# Single edits to a minibinder against very short patch repair endonuclease

A tryptophan in a loop, next to a helix carrying both greasy and basic side chains, marks this site on very short patch repair endonuclease, a bacterial DNA repair enzyme. Nothing was assayed: all structures and effects on binding were predicted by a model.

Target sequence: MSDVVDSQTRSRMMSGIKGKNTKPELTIRSALHRIGFRFRLHRKDLPGRPDVILPRYRAVILINGCFWHGHMCSLFKWPKTREDFWREKILGNVKRDQRNQSMLIEKHWRVCVIWECALRSQPPEKIEKLMKQLAEWIEGEGELVEFPEPSQNSQK

Starting binder sequence: MKIEVIRDFRGYITGVYIETEKKPYFLRPSDRKVKSIEDVTVYVRFDGDKYQKIPLKELLKKL

The 63-residue binder laid its β-strands against that tryptophan, W78, and the target helix bearing R87, L91, V94, K95 and Q98. Its loops reached the target's S102, E143 and E146. Each variant carried one edit to the running best, initially the starting design.

## 1. F9Y

The F9Y variant was predicted to bind the target less tightly than the running best. F9, in a binder loop, lay against the target's I105 and E106 and made a backbone hydrogen bond to S102. Tyrosine kept these contacts, and binder R28 gained packing against target E146, so the contacts did not explain the decline. The edit was dropped.

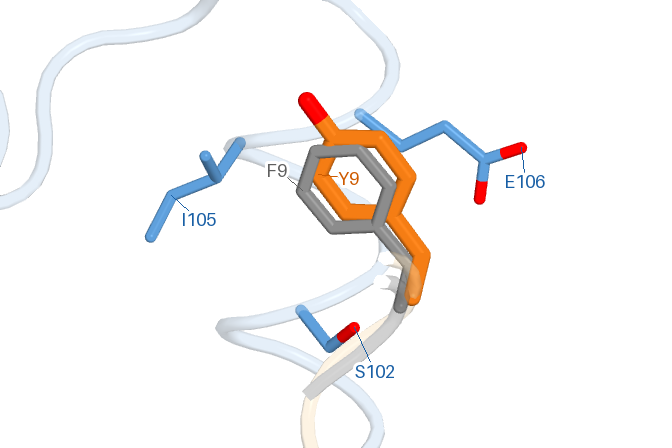
F9Y, with the old side chain in gray, the new one in orange, and target residues S102, I105 and E106 in blue. Dashes in these pictures mark polar contacts in a single prediction; the discussion ignores those that don't recur across predictions.

## 2. D31N

What D31N produced in the model was far weaker binding. The binder's loop residue D31 had no lasting contact with the target, yet with asparagine the binder could not be placed reliably. The negative charge may have helped organize the loop, which also carries R28 and R32. Aspartate stayed.

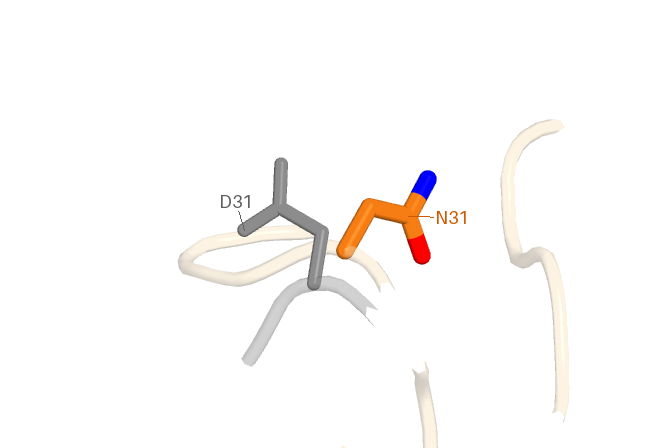
D31N, with no target residue near enough to be drawn.

## 3. I18L

I18L made the design a tighter predicted binder than the running best. Neither isoleucine nor leucine at this position in the binder's second strand touched the target steadily, so direct contacts offered no explanation. Moving the side-chain branch away from the backbone may have adjusted how the strand presented its neighbors, Y17 and E19. The edit was carried forward.

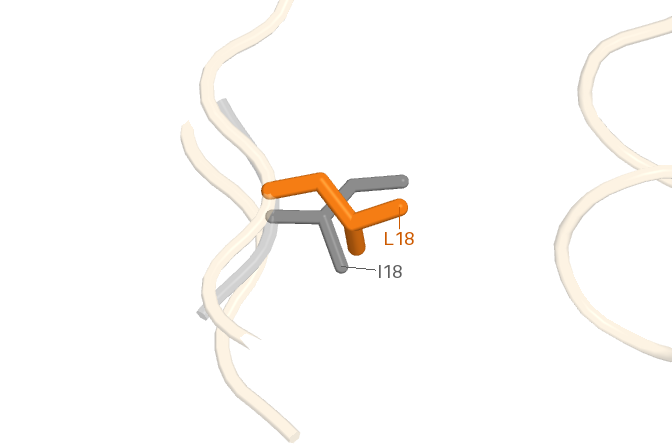
I18L, with no target residue within drawing range.

## 4. F9Y with L18 in place

Model output for F9Y, now on the I18L background, again showed impaired binding. Tyrosine once more preserved the backbone hydrogen bond to target S102 and the packing against I105 and E106. Its hydroxyl may have been costly to hold beside a partly nonpolar patch, although no lost contact confirmed this. F9 was retained.

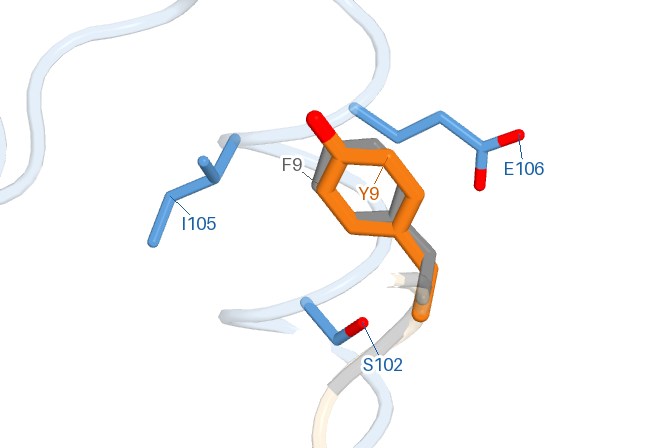
F9Y beside target residues S102, I105 and E106.

## 5. Y51I

The Y51I variant was predicted to bind about as well as the running best. The binder's loop tyrosine had hydrogen-bonded to the backbone of target M72 and rested against P150. Isoleucine only grazed the target's S151 and S154, while binder Y43 gained contact with S151. Either the tyrosine's interactions contributed little or the new packing offset their loss. The edit was not adopted.

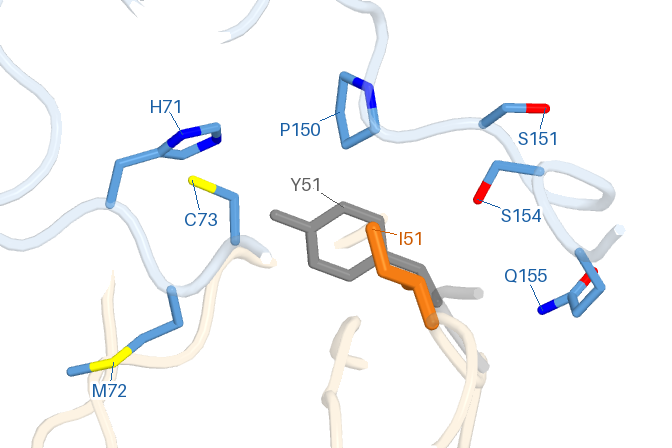
Y51I among target residues including M72, P150, S151 and S154.

## 6. R28W

R28W produced much weaker computed binding. R28, in a binder loop, had formed a salt bridge with target E146, and the tryptophan variant had no dependable binding geometry. A bulky, neutral ring cannot supply that charge pairing and may also have fitted poorly. Arginine was kept.

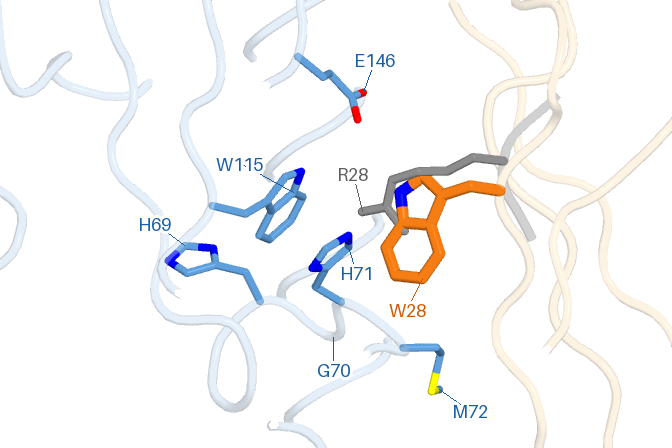
R28W with target residues H69, G70, H71, M72, W115 and E146.

## 7. E4A

E4A made the design a far looser binder in the prediction. E4, on the binder's first strand, had lain along target K95 and formed a salt bridge with it. Alanine has neither the reach nor the charge to do so, which plausibly explains why the model no longer settled on a bound arrangement. The edit was discarded.

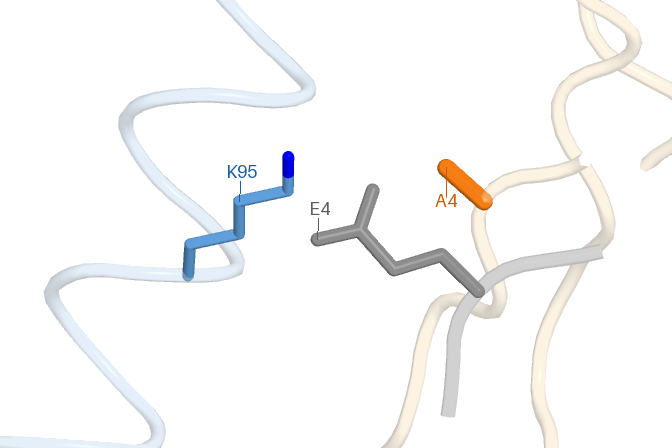
E4A opposite target K95.

## 8. R28E

For R28E, the model indicated severely impaired binding. The edit put a negative charge where the binder's arginine had paired with target E146, and the complex became uncertain. Repulsion was possible, but neutral tryptophan had also fared badly, so loss of the salt bridge was the simpler shared explanation. R28 remained.

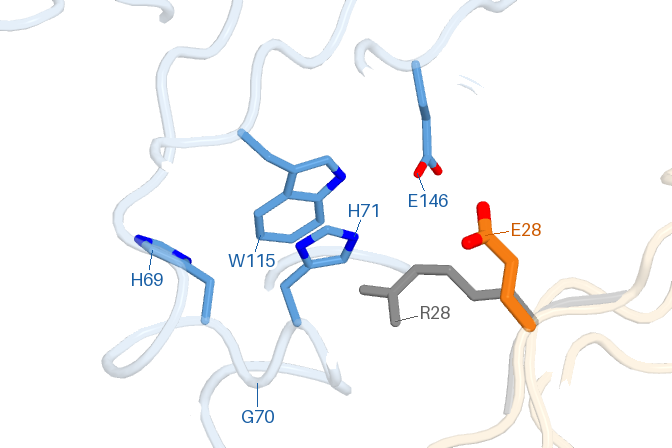
R28E, laid onto the earlier design's pose, near target residues H69, G70, H71, W115 and E146.

## 9. E4W

The E4W variant was predicted to bind far less tightly than the running best. Tryptophan can in principle lie against a lysine side chain, but it cannot replace the salt bridge to target K95, and no reliable complex emerged. With both small and large neutral replacements disfavored, the binder's position 4 appeared to need its negative charge. Glutamate was retained.

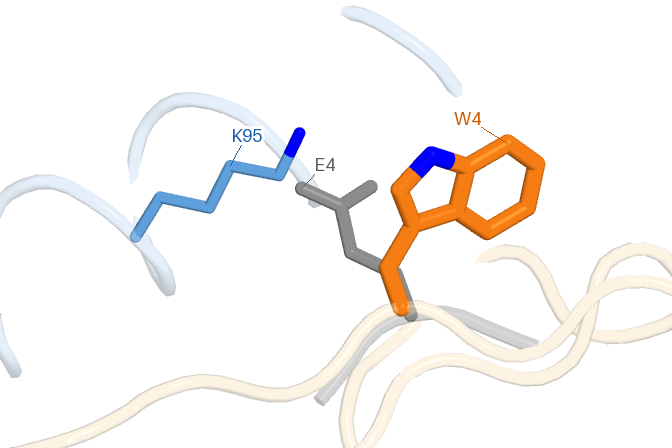
E4W, superimposed on the earlier design's pose, beside target K95.

## 10. R10H

What R10H produced was a steep fall in predicted binding. R10 had extended from a binder loop to form a salt bridge with target E143. Histidine is shorter and mostly uncharged at neutral pH, so it probably could not sustain that link, and the binder's placement became doubtful. The running best was unchanged.

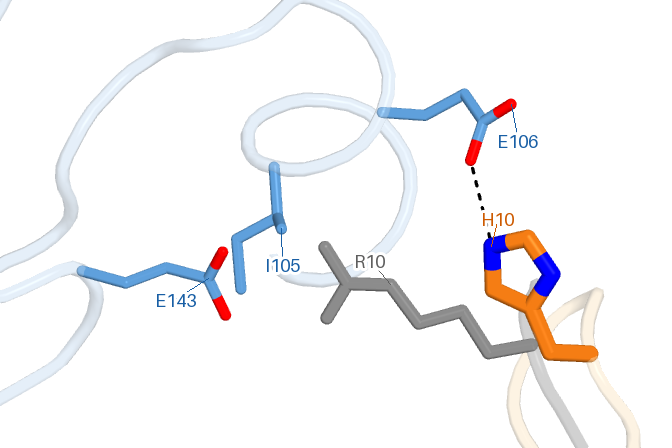
R10H with target residues I105, E106 and E143.

## 11. R32K

R32K made the design a much looser binder in the model. In the running best, the binder's loop residue R32 leaned on target L144 and formed a salt bridge with E146. Lysine kept the positive charge but made neither contact, instead hydrogen-bonding to the backbone of L144. Charge alone seemed insufficient here, perhaps because lysine lacks arginine's flat end group. The edit was rejected.

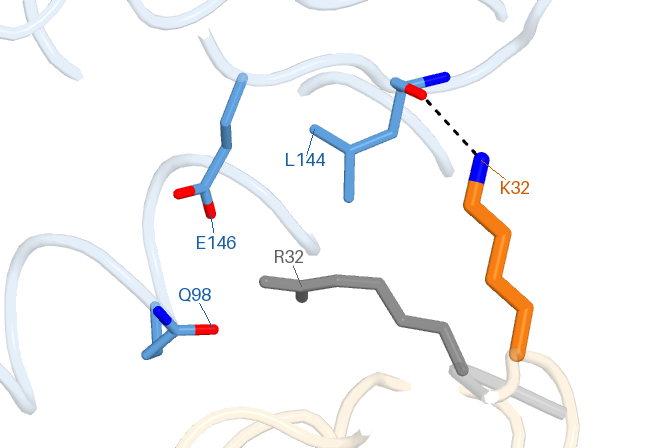
R32K near target residues Q98, L144 and E146.

## 12. R32H

Model output for R32H showed essentially unaltered binding. Histidine lost the salt bridge to target E146 but stayed against L144. Since lysine had lost both, the comparison suggested that a flat group able to lie on L144 mattered more than charge in this background. With no gain, R32 stayed in the binder.

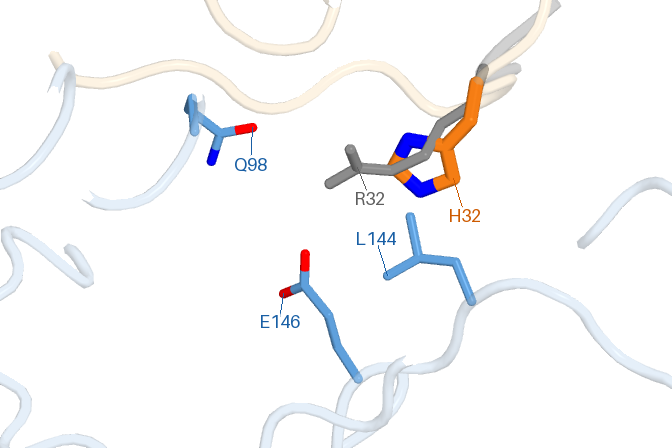
R32H alongside target residues Q98, L144 and E146.

## 13. E19D

The E19D variant was computed to bind much less tightly than the running best. E19, on the binder's second strand, had formed a salt bridge with target R87. Aspartate has the same charge on a chain one carbon shorter, yet the model could not position this variant with confidence. Reach therefore seemed to matter, and glutamate was kept.

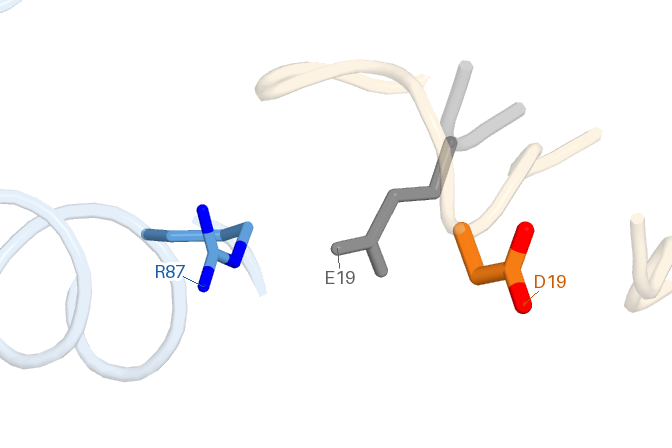
E19D, overlaid on the earlier design's pose, facing target R87.

## 14. P24T

P24T produced far weaker modelled binding. P24, on the binder's third strand, had nestled against the target's W78 and R87, whereas threonine gave no trustworthy complex. Proline rings stack well on aromatic side chains and also restrict the backbone, and either property may have been missed. The edit was dropped.

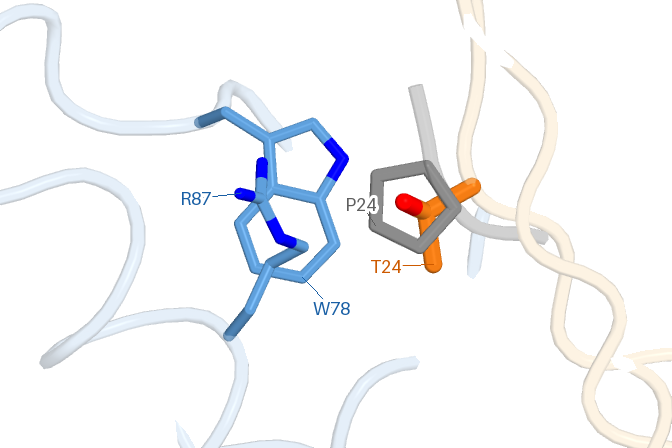
P24T next to target residues W78 and R87.

## 15. F26N

F26N made the design a far looser predicted binder. F26, also on the binder's third strand, had occupied a largely hydrophobic patch formed by the target's G70, M72, W78, I90, L91 and V94. With asparagine, the binding mode was unresolved. A small polar amide was probably a poor match for that surface, and the edit was set aside.

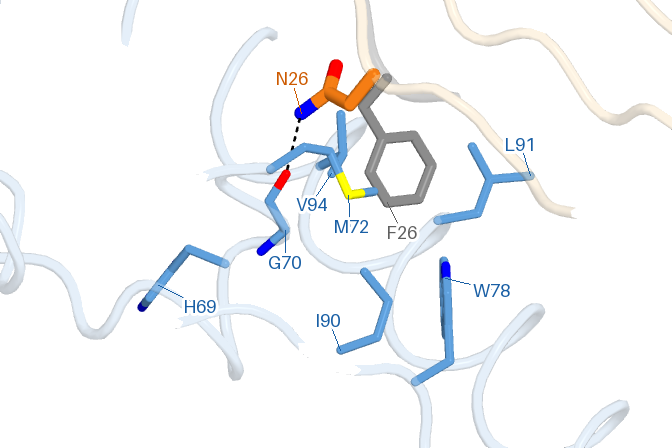
F26N amid target residues H69, G70, M72, W78, I90, L91 and V94.

## 16. P24K

For P24K, the model reported greatly impaired binding. A flexible, charged chain replaced the compact ring that had met the target's W78 and R87, and no well-defined complex remained. Repulsion from R87 may have contributed, but the similar result with neutral threonine pointed to the loss of proline itself. P24 stayed in the binder.

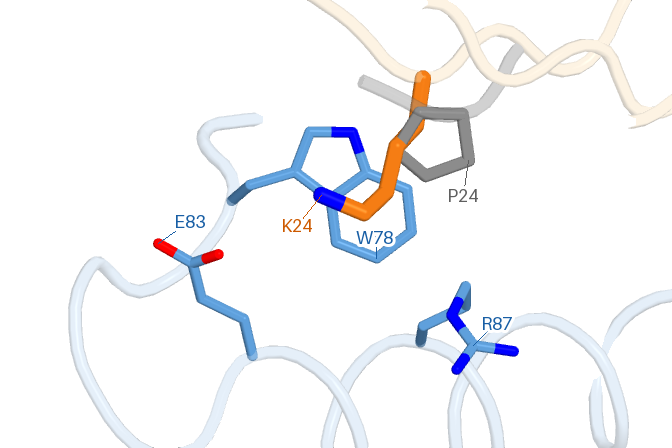
P24K with target residues W78, E83 and R87.

## 17. P24L

The P24L variant was predicted to bind far less tightly than the running best. Leucine still touched target W78 but not R87, and binder R28 gained a contact with target P150. Hydrophobic contact with the tryptophan was apparently not enough. Polar, charged and greasy replacements had all fared badly, suggesting a need for proline's shape or backbone constraint, and proline was retained.

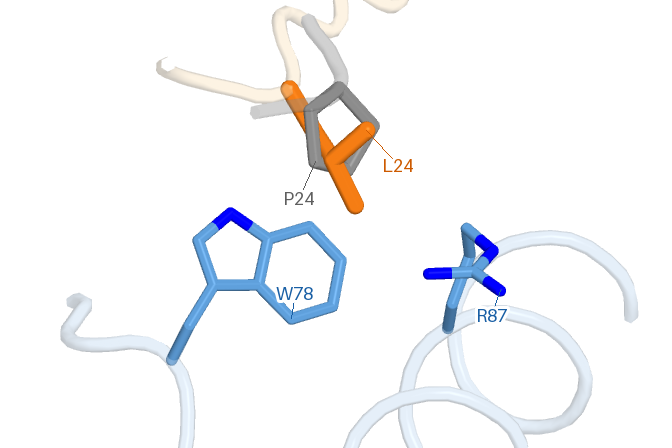
P24L beside target residues W78 and R87.

## 18. F26L

What F26L produced was tighter predicted binding. Leucine kept the contacts with the target's G70, M72 and V94 but gave up those with W78, I90 and L91. Elsewhere, binder T14 gained packing against target Q98, and binder P24 lost its contact with target R87.

A smaller side chain that remained hydrophobic, unlike asparagine, may have let the sheet settle more comfortably against the target, although the contacts alone did not establish this. The edit was carried forward alongside I18L.

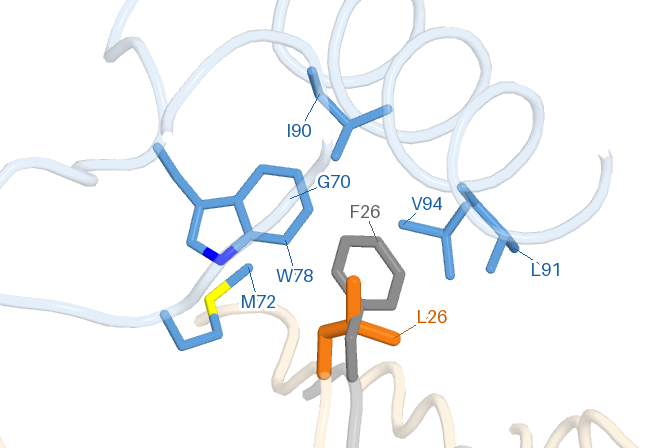
F26L among target residues G70, M72, W78, I90, L91 and V94.

## 19. L26K

L26K made the design a much looser binder by the model's estimate. The binder's leucine had sat against the target's G70, M72 and V94, and the lysine variant could not be placed convincingly. Burying a charge on that patch was probably costly, in keeping with the result for polar asparagine. Leucine was kept.

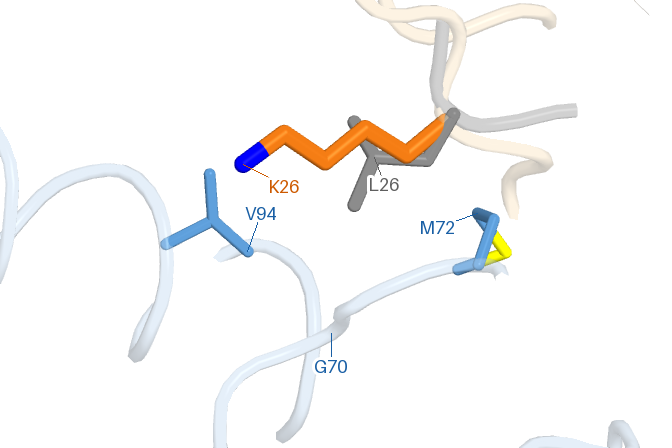
L26K, laid onto the earlier design's pose, with target residues G70, M72 and V94.

## The final design

The best design overall combined I18L and F26L, and its predicted binding was far better than that of the starting design. Its interface was modelled with confidence.

Final binder sequence: MKIEVIRDFRGYITGVYLETEKKPYLLRPSDRKVKSIEDVTVYVRFDGDKYQKIPLKELLKKL

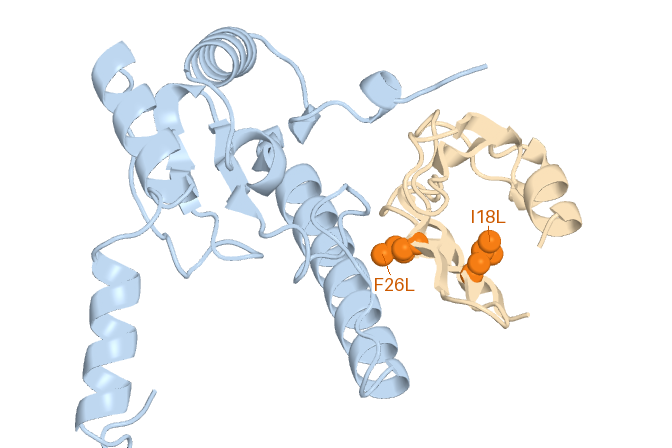
The whole final complex, with the target in pale blue, the binder in pale orange, and the side chains changed by I18L and F26L as orange spheres.

## What this target wants from a binder

The predictions favor a nonpolar center surrounded by well-matched charges. At the center, binder position 26 needs a hydrophobic side chain against the target's G70, M72 and V94, with leucine preferred to phenylalanine despite touching less of the target. Binder position 24 favors proline against target W78.

Around this center, they favor binder glutamates at 4 and 19, facing the target's K95 and R87, and binder arginines at 10 and 28, facing its E143 and E146. Binder position 32 accepts arginine or histidine but not lysine, possibly a preference for a flat group. Contact with target L144 may not be the whole reason, since R32 in the final design kept only its salt bridge to E146.

Elsewhere in the binder, phenylalanine is preferred to tyrosine at 9, leucine is preferred to isoleucine at 18, and position 51 tolerates isoleucine in place of tyrosine. The predictions argue against polar or charged residues at 26, replacing the proline at 24, and neutralizing, reversing or shortening the charged side chains at 4, 10, 19 and 28. They also favor keeping aspartate at 31, where even a conservative edit without steady target contact caused a large predicted loss.